An arginine on a strand of the toxin MazF (transcriptional modulator of MazE) stands beside a tyrosine at the site where two helices of an 82-residue minibinder meet this target.

Target sequence: MGLFVKGDIVVIPFPFSDLSSVKRRPALVIAPVSGDDLILCQITSKYHSDTSSIPLHPLDLISGSLKEMSYIRPDKLFTADVSMIQYTLGHVTDPIMQSVVNTIISIIRW

Starting binder sequence: SEKERKKKAFRQISEVESNLIELNKVVKDPEIRQDIGDLLASITQFNMAEPDEASEYEKKRDEFRRLLAEIKRKVREREGNQ

The predicted pose of the binder on its target:
């Protein structure tokens, strides 16, 4: 059993757009891959007008806490080594995870 | 300048976050662990929000520093006796 599982919200170092500084940001664990890598997708505080963003309400967590509404971005996939994870914030409900996975599948099958 | 104030406050908030990450590795008391988690969640929400005003950064820095000091006090009192 891995240390991080599908549905975990983790926090990792993330460069600013200008790459001059690093800020820690949340991401959703999508899947483990071979070795110690994870597939993740970004979580943001601002709604993007495209249709792929999935609202994440504080009540959509089965563990952990969020203070305000945020947005899962299934179109913003990336991989990271588990050693990049700084801490875990929580875990999302199965319906949210299913919605995220279905959206990723829609994007990829295009 | 506004930009310099924001950078300084951001750096100070990042220091608070780093202290909490290190505490999270060693603290055992469940109440203190909950306090650490709550403060980390608050910092994460702030980092995502990226407000425009330097005064917002400074206000949050002061709040986060105060809460970290409270957590450290609890650690000294409760875990220093283990």
């Amino acid at each position: 059993m891995g240390l991080f599982v599908k549905g975990d919200i983790v926090v990792i170092p993330f460069p600013f757009s200008d790459l001059s500084s690093v800020k820690r940001r949340p991401a959703l664990v999508i899947a483990p891959v071979s070795g110690d890598d994870l597939i993740l997708c970004q979580i943001t505080s601002k709604y993007h007008s495209d249709t792929s963003s999935i609202p994440l309400h504080p009540l959509d967590l089965i563990s952990g806490s969020l203070k305000e509404m945020s947005y899962i971005r299934p179109d913003k996939l990336f991989t990271a080594d588990v050693s990049m994870i700084q801490y875990t914030l929580g875990h999302v409900t199965d319906p949210i995870m299913q919605s995220v996975v279905n959206t990723i599948i829609s994007i990829i099958r295009w | 300048s506004e930009k310099e104030r924001k950078k300084k406050a951001f750096r100070q908030i990042s220091e608070v976050e780093s202290n909490l990450i290190e505490l999270n590795k060693v603290v055992k008391d469940p109440e203190i662990r909950q306090d650490i988690g709550d403060l980390l969640a608050s910092i994460t929400q702030f980092n995502m929000a990226e407000p425009d005003e330097a005064s917002e950064y400074e206000k949050k820095r002061d709040e986060f520093r105060r809460l970290l000091a409270e957590i450290k006090r609890k650690v000294r009192e409760r875990e220093g006796n283990q």

In the starting complex, E17 on binder helix 1 reaches both residues, target R24 and Y87. Helix 2 runs past target L89, P26 and the loop around K67, and binder E50 forms salt bridges with target K23 and R25. All structures and effects on binding come from computational prediction, and none is measured. Each design is made from, and compared with, the best one so far, termed the parent sequence.

The first design carries F10→Y + N24→L + N47→A. Binder F10 rests against target K23, N24 has no stable partner, and N47 grazes target K23, R24 and R25. Predicted binding is weaker. Y10 only brushes target residues S21 to R24, L24 makes no lasting contact, and A47 skims target R24. Looser packing at target K23 may contribute.

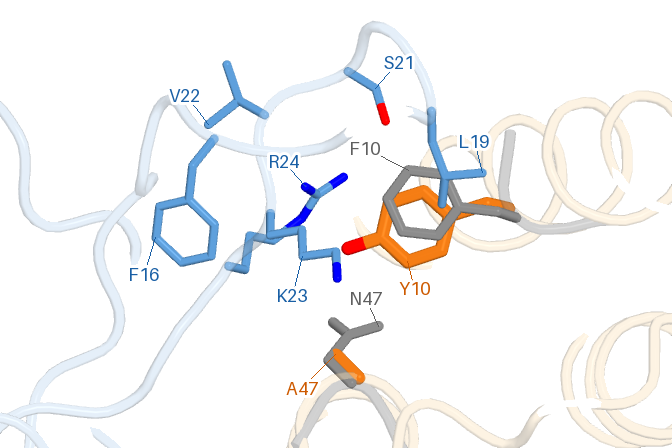
F10→Y and N47→A near target V22, K23 and R24, with old side chains in gray, new ones in orange and target residues in blue. Each close-up shows one of several predicted models, with close polar atoms joined by dashes; the description keeps to bonds found in a majority of the models.

In F10→Y + S18→D + A41→S, the same aromatic replacement accompanies changes to S18, which hydrogen-bonds to target R24, and A41, lightly touching target S65 and L89. The calculation favors this design, and it becomes the parent sequence. Y10 packs against target K23 and bonds to the R24 backbone, D18 forms a salt bridge with target R24, and S41 bonds to the target S65 backbone. Binder Q45 and N47 also gain backbone hydrogen bonds. A carboxylate suits the arginine and hydroxyls suit exposed backbone, so any of the three may help.

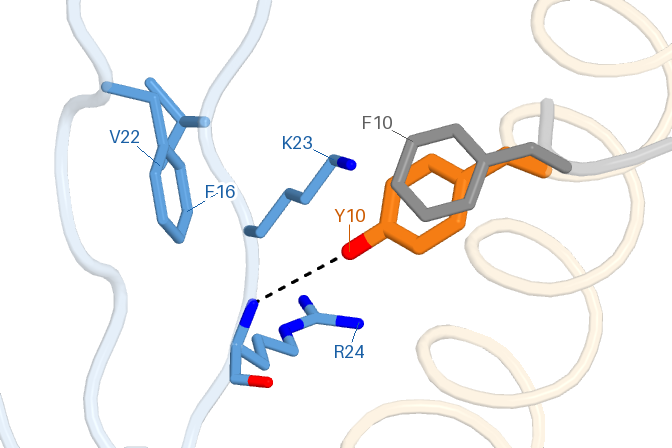
F10→Y beside target F16, V22, K23 and R24.

E17→H + D18→S + Q45→L alters the acids paired with target R24 and a glutamine that bonds to the backbone of target K67 and E68. The design ranks far lower. H17 and S18 still reach target R24 but form no salt bridge, while L45 lies against target L66 and E68 without hydrogen bonding. Lost charge pairing and backbone bonding are both plausible causes.

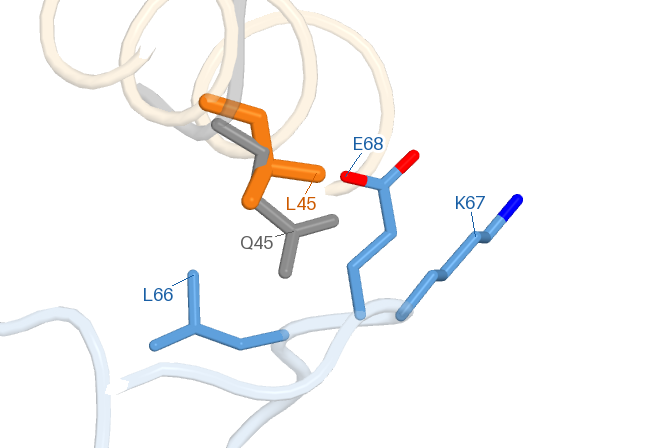
Q45→L with target L66, K67 and E68.

The acids facing target R24 also change in E17→Q + D18→T + A49→R, along with an alanine that grazes target S45. The modelled interaction gets weaker. Q17 and T18 hydrogen-bond to target R24, Q17 keeps the bond to target Y87, and R49 makes only glancing contact. Neutral hydrogen bonds appear to be an incomplete substitute for salt bridges here.

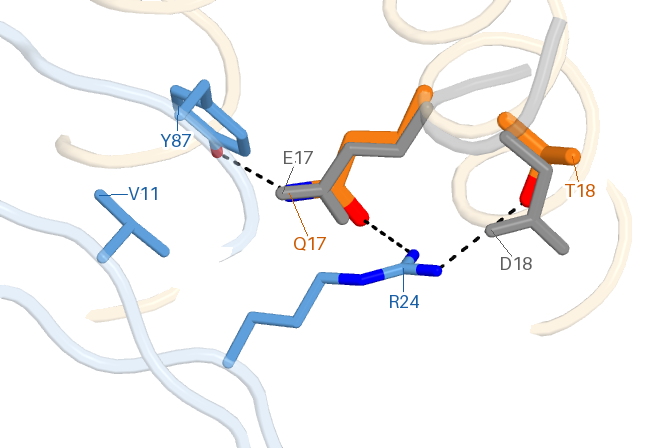
E17→Q and D18→T with target V11, R24 and Y87.

S14→T + S42→T + Q45→Y replaces a serine skimming target R24, another bonded to target K67, and the glutamine on that same loop. The ranking is essentially unchanged. Both threonines make marginal contact, and Y45 keeps the packing against target L66 and E68 and the bond to the E68 backbone. The bonds to target K67 therefore seem dispensable in this setting. The parent sequence is retained.

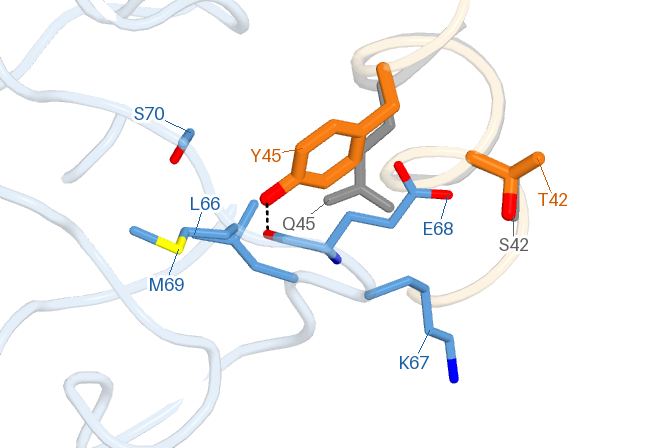
Q45→Y and S42→T along target L66 to S70.

In Y10→L + E17→S + L40→M, the outgoing tyrosine bonds to the target R24 backbone, the glutamate engages target R24 and Y87, and the leucine leans on that same Y87. This design is predicted to bind much more weakly. L10 settles against target L19, V22 and K23, and M40 preserves its packing, but S17 hardly reaches target R24. The lost polar contacts probably outweigh the new nonpolar ones.

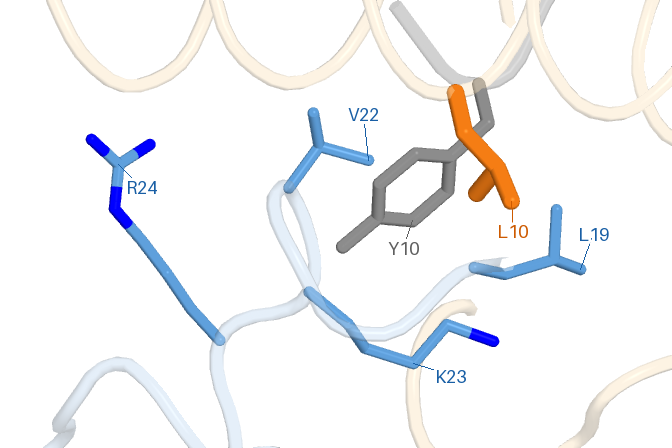
Y10→L among target L19, V22, K23 and R24.

K7→R + S14→N + S41→A involves a lysine with no steady partner, the serine near target R24, and the serine bonded to the target S65 backbone. Predicted binding stays about the same, and the replacements are not kept. R7 brushes target D18, N14 brushes target S21, V22 and R24, and A41 gives up the hydrogen bond. That bond may be worth little, or small gains elsewhere may offset its loss.

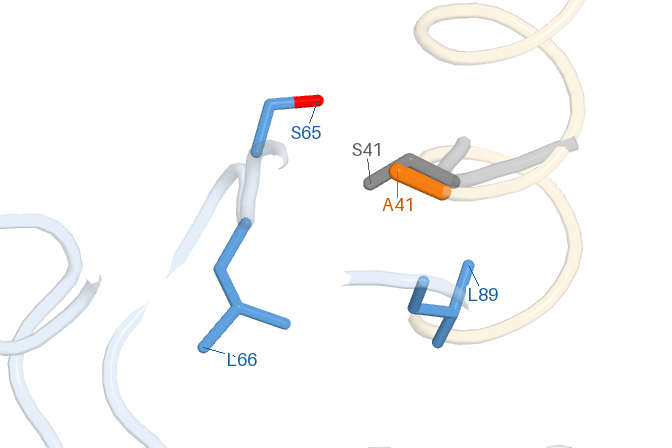
S41→A with target S65, L66 and L89.

S14→N + T44→N + N47→L spans both helices. Binder S14 grazes target R24, binder T44 packs against target P26 and L89 and bonds to Y87, and the binder N47 backbone bonds to target R25. The design ranks higher and becomes the parent sequence. N14 now packs against target V22 and bonds to its backbone, N44 retains target Y87 and L89, and L47 makes little contact. Binder Y10 shifts from target K23 to F16, and binder R11 meets target S20. Better seating of helix 1 may explain the gain, although N14 brought no net benefit in the preceding combination.

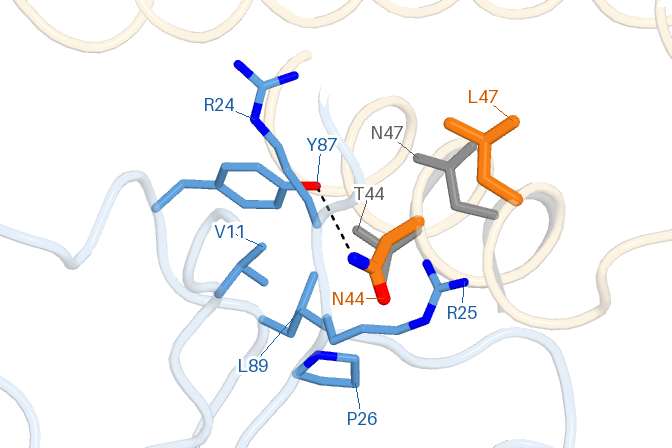
Binder T44→N and N47→L with target R25, P26, Y87 and L89.

E17→D + D38→R + A49→E changes the glutamate spanning target R24 and Y87, an aspartate bonded to target S65, and the alanine near target S45 and K46. It is strongly disfavored by the calculation. No reliable arrangement of the complex emerges, so new contacts cannot be assigned. Aspartate keeps the charge at position 17 but may lack the reach, and the charge reversal at 38 could also matter.

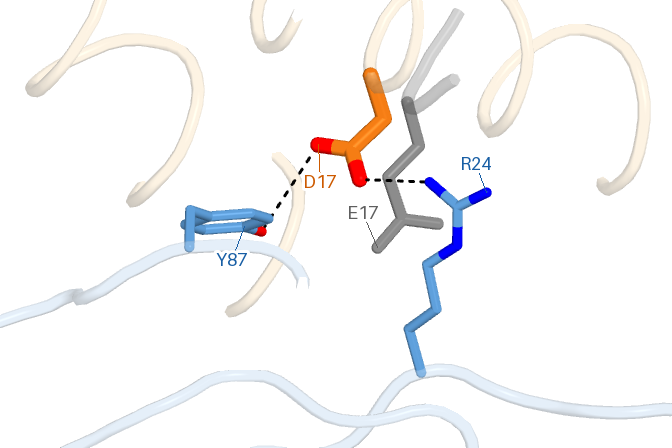
E17→D with target R24 and Y87.

In D18→S + I21→M + A49→V, the original residues respectively pair with target R24, lie against target Y87, and graze target S45 and K46. Predicted binding is much weaker. M21 keeps its packing and V49 remains peripheral, but S18 has no stable partner, and helix 1 loses contacts with target F16, S20 and the V22 backbone. The salt bridge may help hold this helix in position.

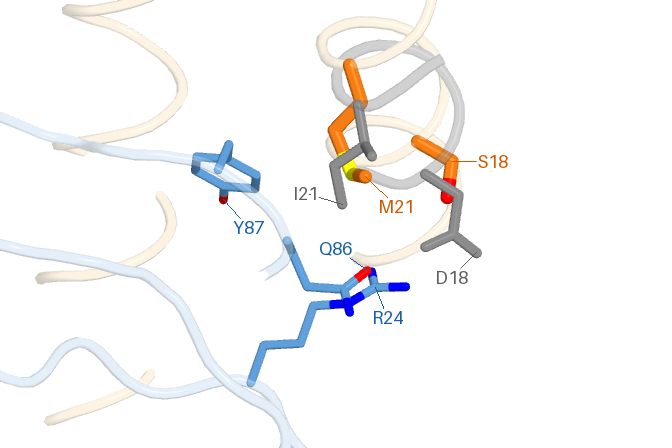
I21→M and D18→S beside target R24, Q86 and Y87.

Y10→F + D18→E + S41→A modifies the ring against target F16 and S21, an acid paired with target R24, and the hydroxyl bonded to target S65. The design ranks lower. F10 retains its packing and adds target V22, and E18 keeps the salt bridge, whereas A41 loses the hydrogen bond. Since an earlier design tolerates A41, the contacts do not fully explain the decline.

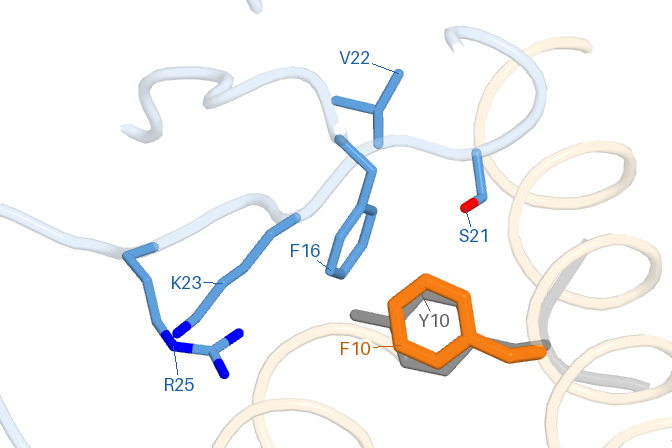
Y10→F with target F16, S21 and V22.

L40→Q + M48→F + A49→F lies wholly on helix 2. L40 contacts target Y87, M48 sits among target R25, P26, T44 and S45, and A49 is at the margin. The modelled interaction becomes far weaker. Q40 still meets target Y87, F48 adds target I43, and F49 covers target S45, E68 and M69, yet binder D38 and S41 lose their bonds to target S65. The bulky rings may displace the helix, and glutamine may suit the tyrosine ring less well than leucine does.

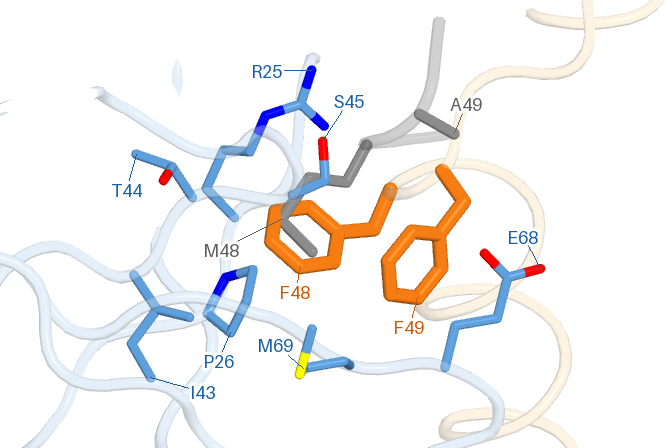
M48→F and A49→F with target P26, I43, S45, E68 and M69.

With L40→E + S41→R + N44→D, charges replace the residues that pack against target Y87, bond to the target S65 backbone, and bond to target Y87. The design ranks far below the parent sequence, and the binder cannot be placed with confidence. Burying charged groups near target Y87 and L89 would plausibly be costly.

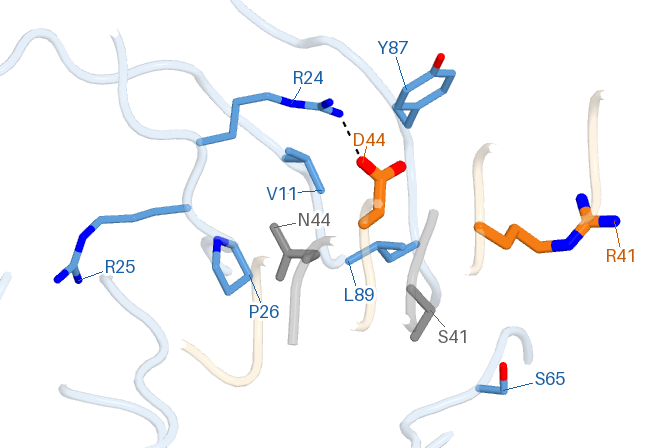
N44→D and S41→R with target P26, S65, Y87 and L89.

Y10→F + N14→T + N44→F affects the tyrosine on target F16 and S21 and the asparagines bonded to target V22 and Y87. Much weaker binding is predicted, with no dependable geometry. F10 is compatible with a defined complex in an earlier design, so suspicion falls on crowding by F44 or loss of the amide at position 14.

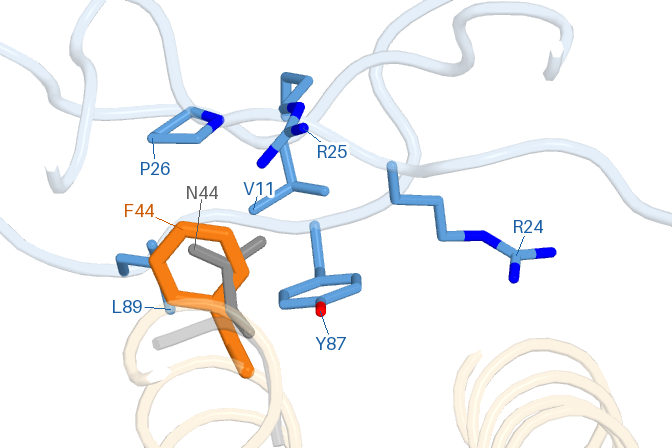
N44→F among target V11, P26, Y87 and L89.

In R11→F + L40→I + S41→L, the outgoing residues touch target S20, Y87 and S65, respectively. The calculation disfavors this design by a wide margin and leaves its placement uncertain. Leucine may be too large where serine approaches the target backbone, though the effects of the three replacements cannot be separated.

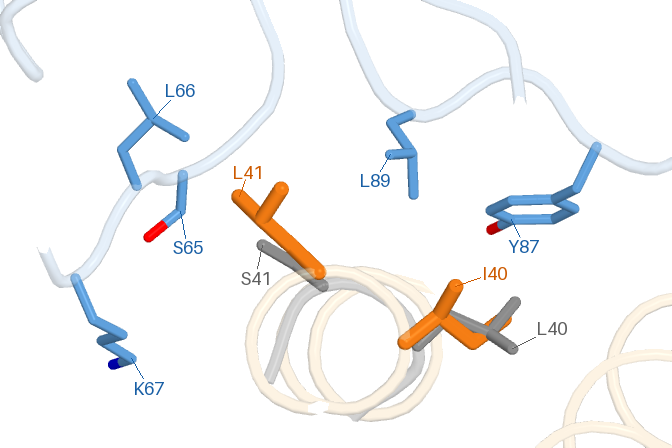
S41→L and L40→I with target S65, K67, Y87 and L89.

E17→D + D38→M + Q45→L exchanges polar side chains that engage target R24 and Y87, target S65, and the backbone of target K67 and E68. Predicted binding falls sharply, and the model settles on no trustworthy complex. Methionine and leucine cannot reproduce the side-chain hydrogen bonds to the loop, which probably compounds any cost of the shorter acid.

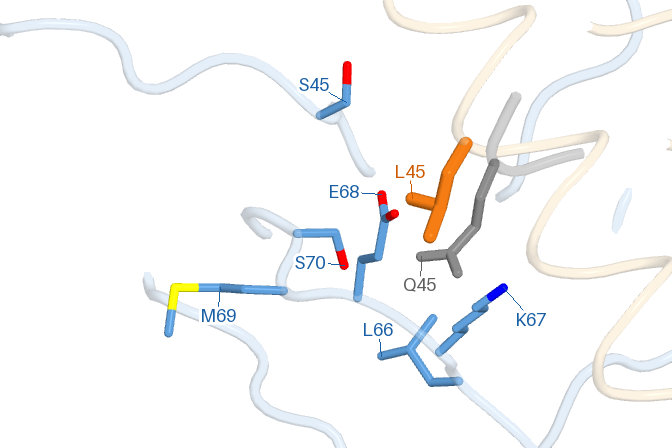
Q45→L with target S45 and L66 to S70.

In D38→Y + L47→E + E50→L, binder D38 starts out bonded to target S65, L47 grazes target R25, and E50 pairs with target K23 and R25. The design ranks much lower. Y38 rests on target K67, E47 makes hydrogen bonds with target K23 and R24, and L50 meets target F16. These contacts apparently fail to compensate for the lost salt bridges and the bond to target S65.

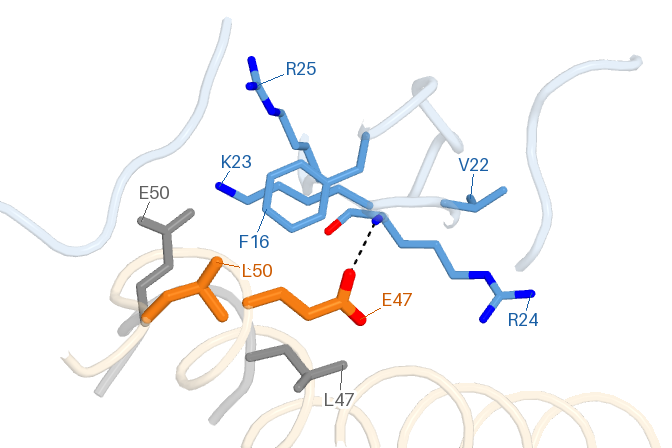
E50→L and L47→E with target F16, K23, R24 and R25.

N14→E + E17→I + S41→G replaces the residues bonded to the backbone of target V22 and S65, together with the glutamate on target R24 and Y87. The design is predicted to bind far more weakly, and its contacts are unresolved. Isoleucine offers neither charge nor hydrogen bonding, an acid one turn away does not appear to stand in, and glycine may destabilize helix 2.

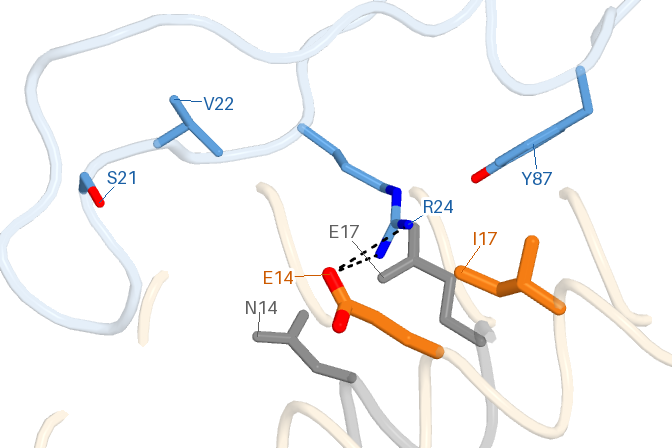
E17→I and N14→E with target S21, V22, R24 and Y87.

In N19→Q + N44→I + L47→N, binder N19 has no regular target contact, N44 bonds to target Y87 and touches L89, and L47 skims target R25. The modelled interaction weakens. Q19 and N47 make little or no contact, while I44 packs against target V11, R24, P26, Y87 and L89 without a hydrogen bond. Broader packing seems not to replace a polar partner for the tyrosine hydroxyl.

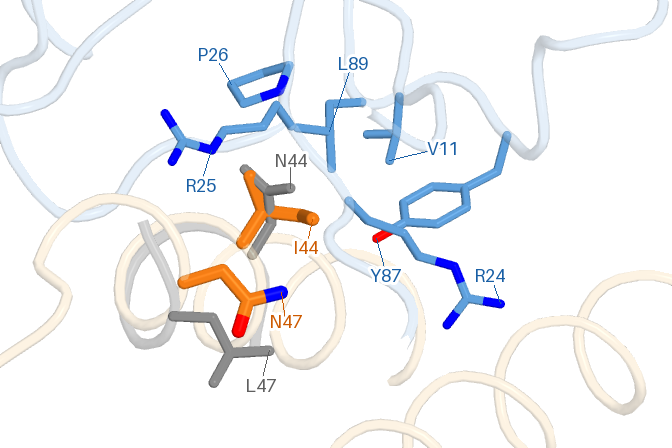
N44→I and L47→N with target V11, R24, P26, Y87 and L89.

The best design overall carries F10→Y + S14→N + S18→D + A41→S + T44→N + N47→L. It ranks far above the starting binder, and its interface is predicted with confidence.

Final binder sequence: SEKERKKKAYRQINEVEDNLIELNKVVKDPEIRQDIGDLLSSINQFLMAEPDEASEYEKKRDEFRRLLAEIKRKVREREGNQ

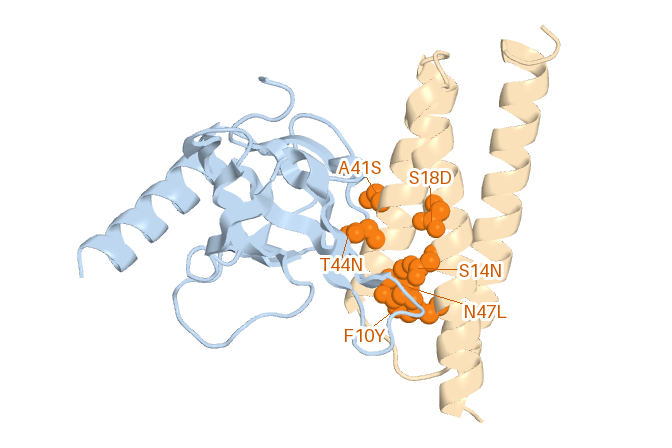
The whole final complex, with the target in pale blue, the binder in pale orange and side chains that differ from the start as orange spheres.

Because every replacement is tested alongside others, preferences at single positions remain inferences. The predictions most consistently favor acids around target R24: a glutamate at binder position 17, long enough to bond to target Y87 as well, and an aspartate at 18. They also favor a glutamate at 50 facing target K23 and R25. Nonpolar packing comes from binder I21 and L40 on target Y87, binder Y10 on target F16, and binder M48 near target P26. Compact polar side chains suit the hydrogen-bonding positions, with binder N14 at target V22, binder N44 at target Y87, and binder D38 and S41 at target S65. Glutamine at 45 fits the backbone of the adjoining target loop, although tyrosine there and alanine at 41 are each tolerated in one combination. The predictions disfavor designs that neutralize these acids, shorten E17, place charge or bulk at 41 or 44, or enlarge A49, and added packing does not rescue those that give up polar contacts with target R24, R25 or Y87.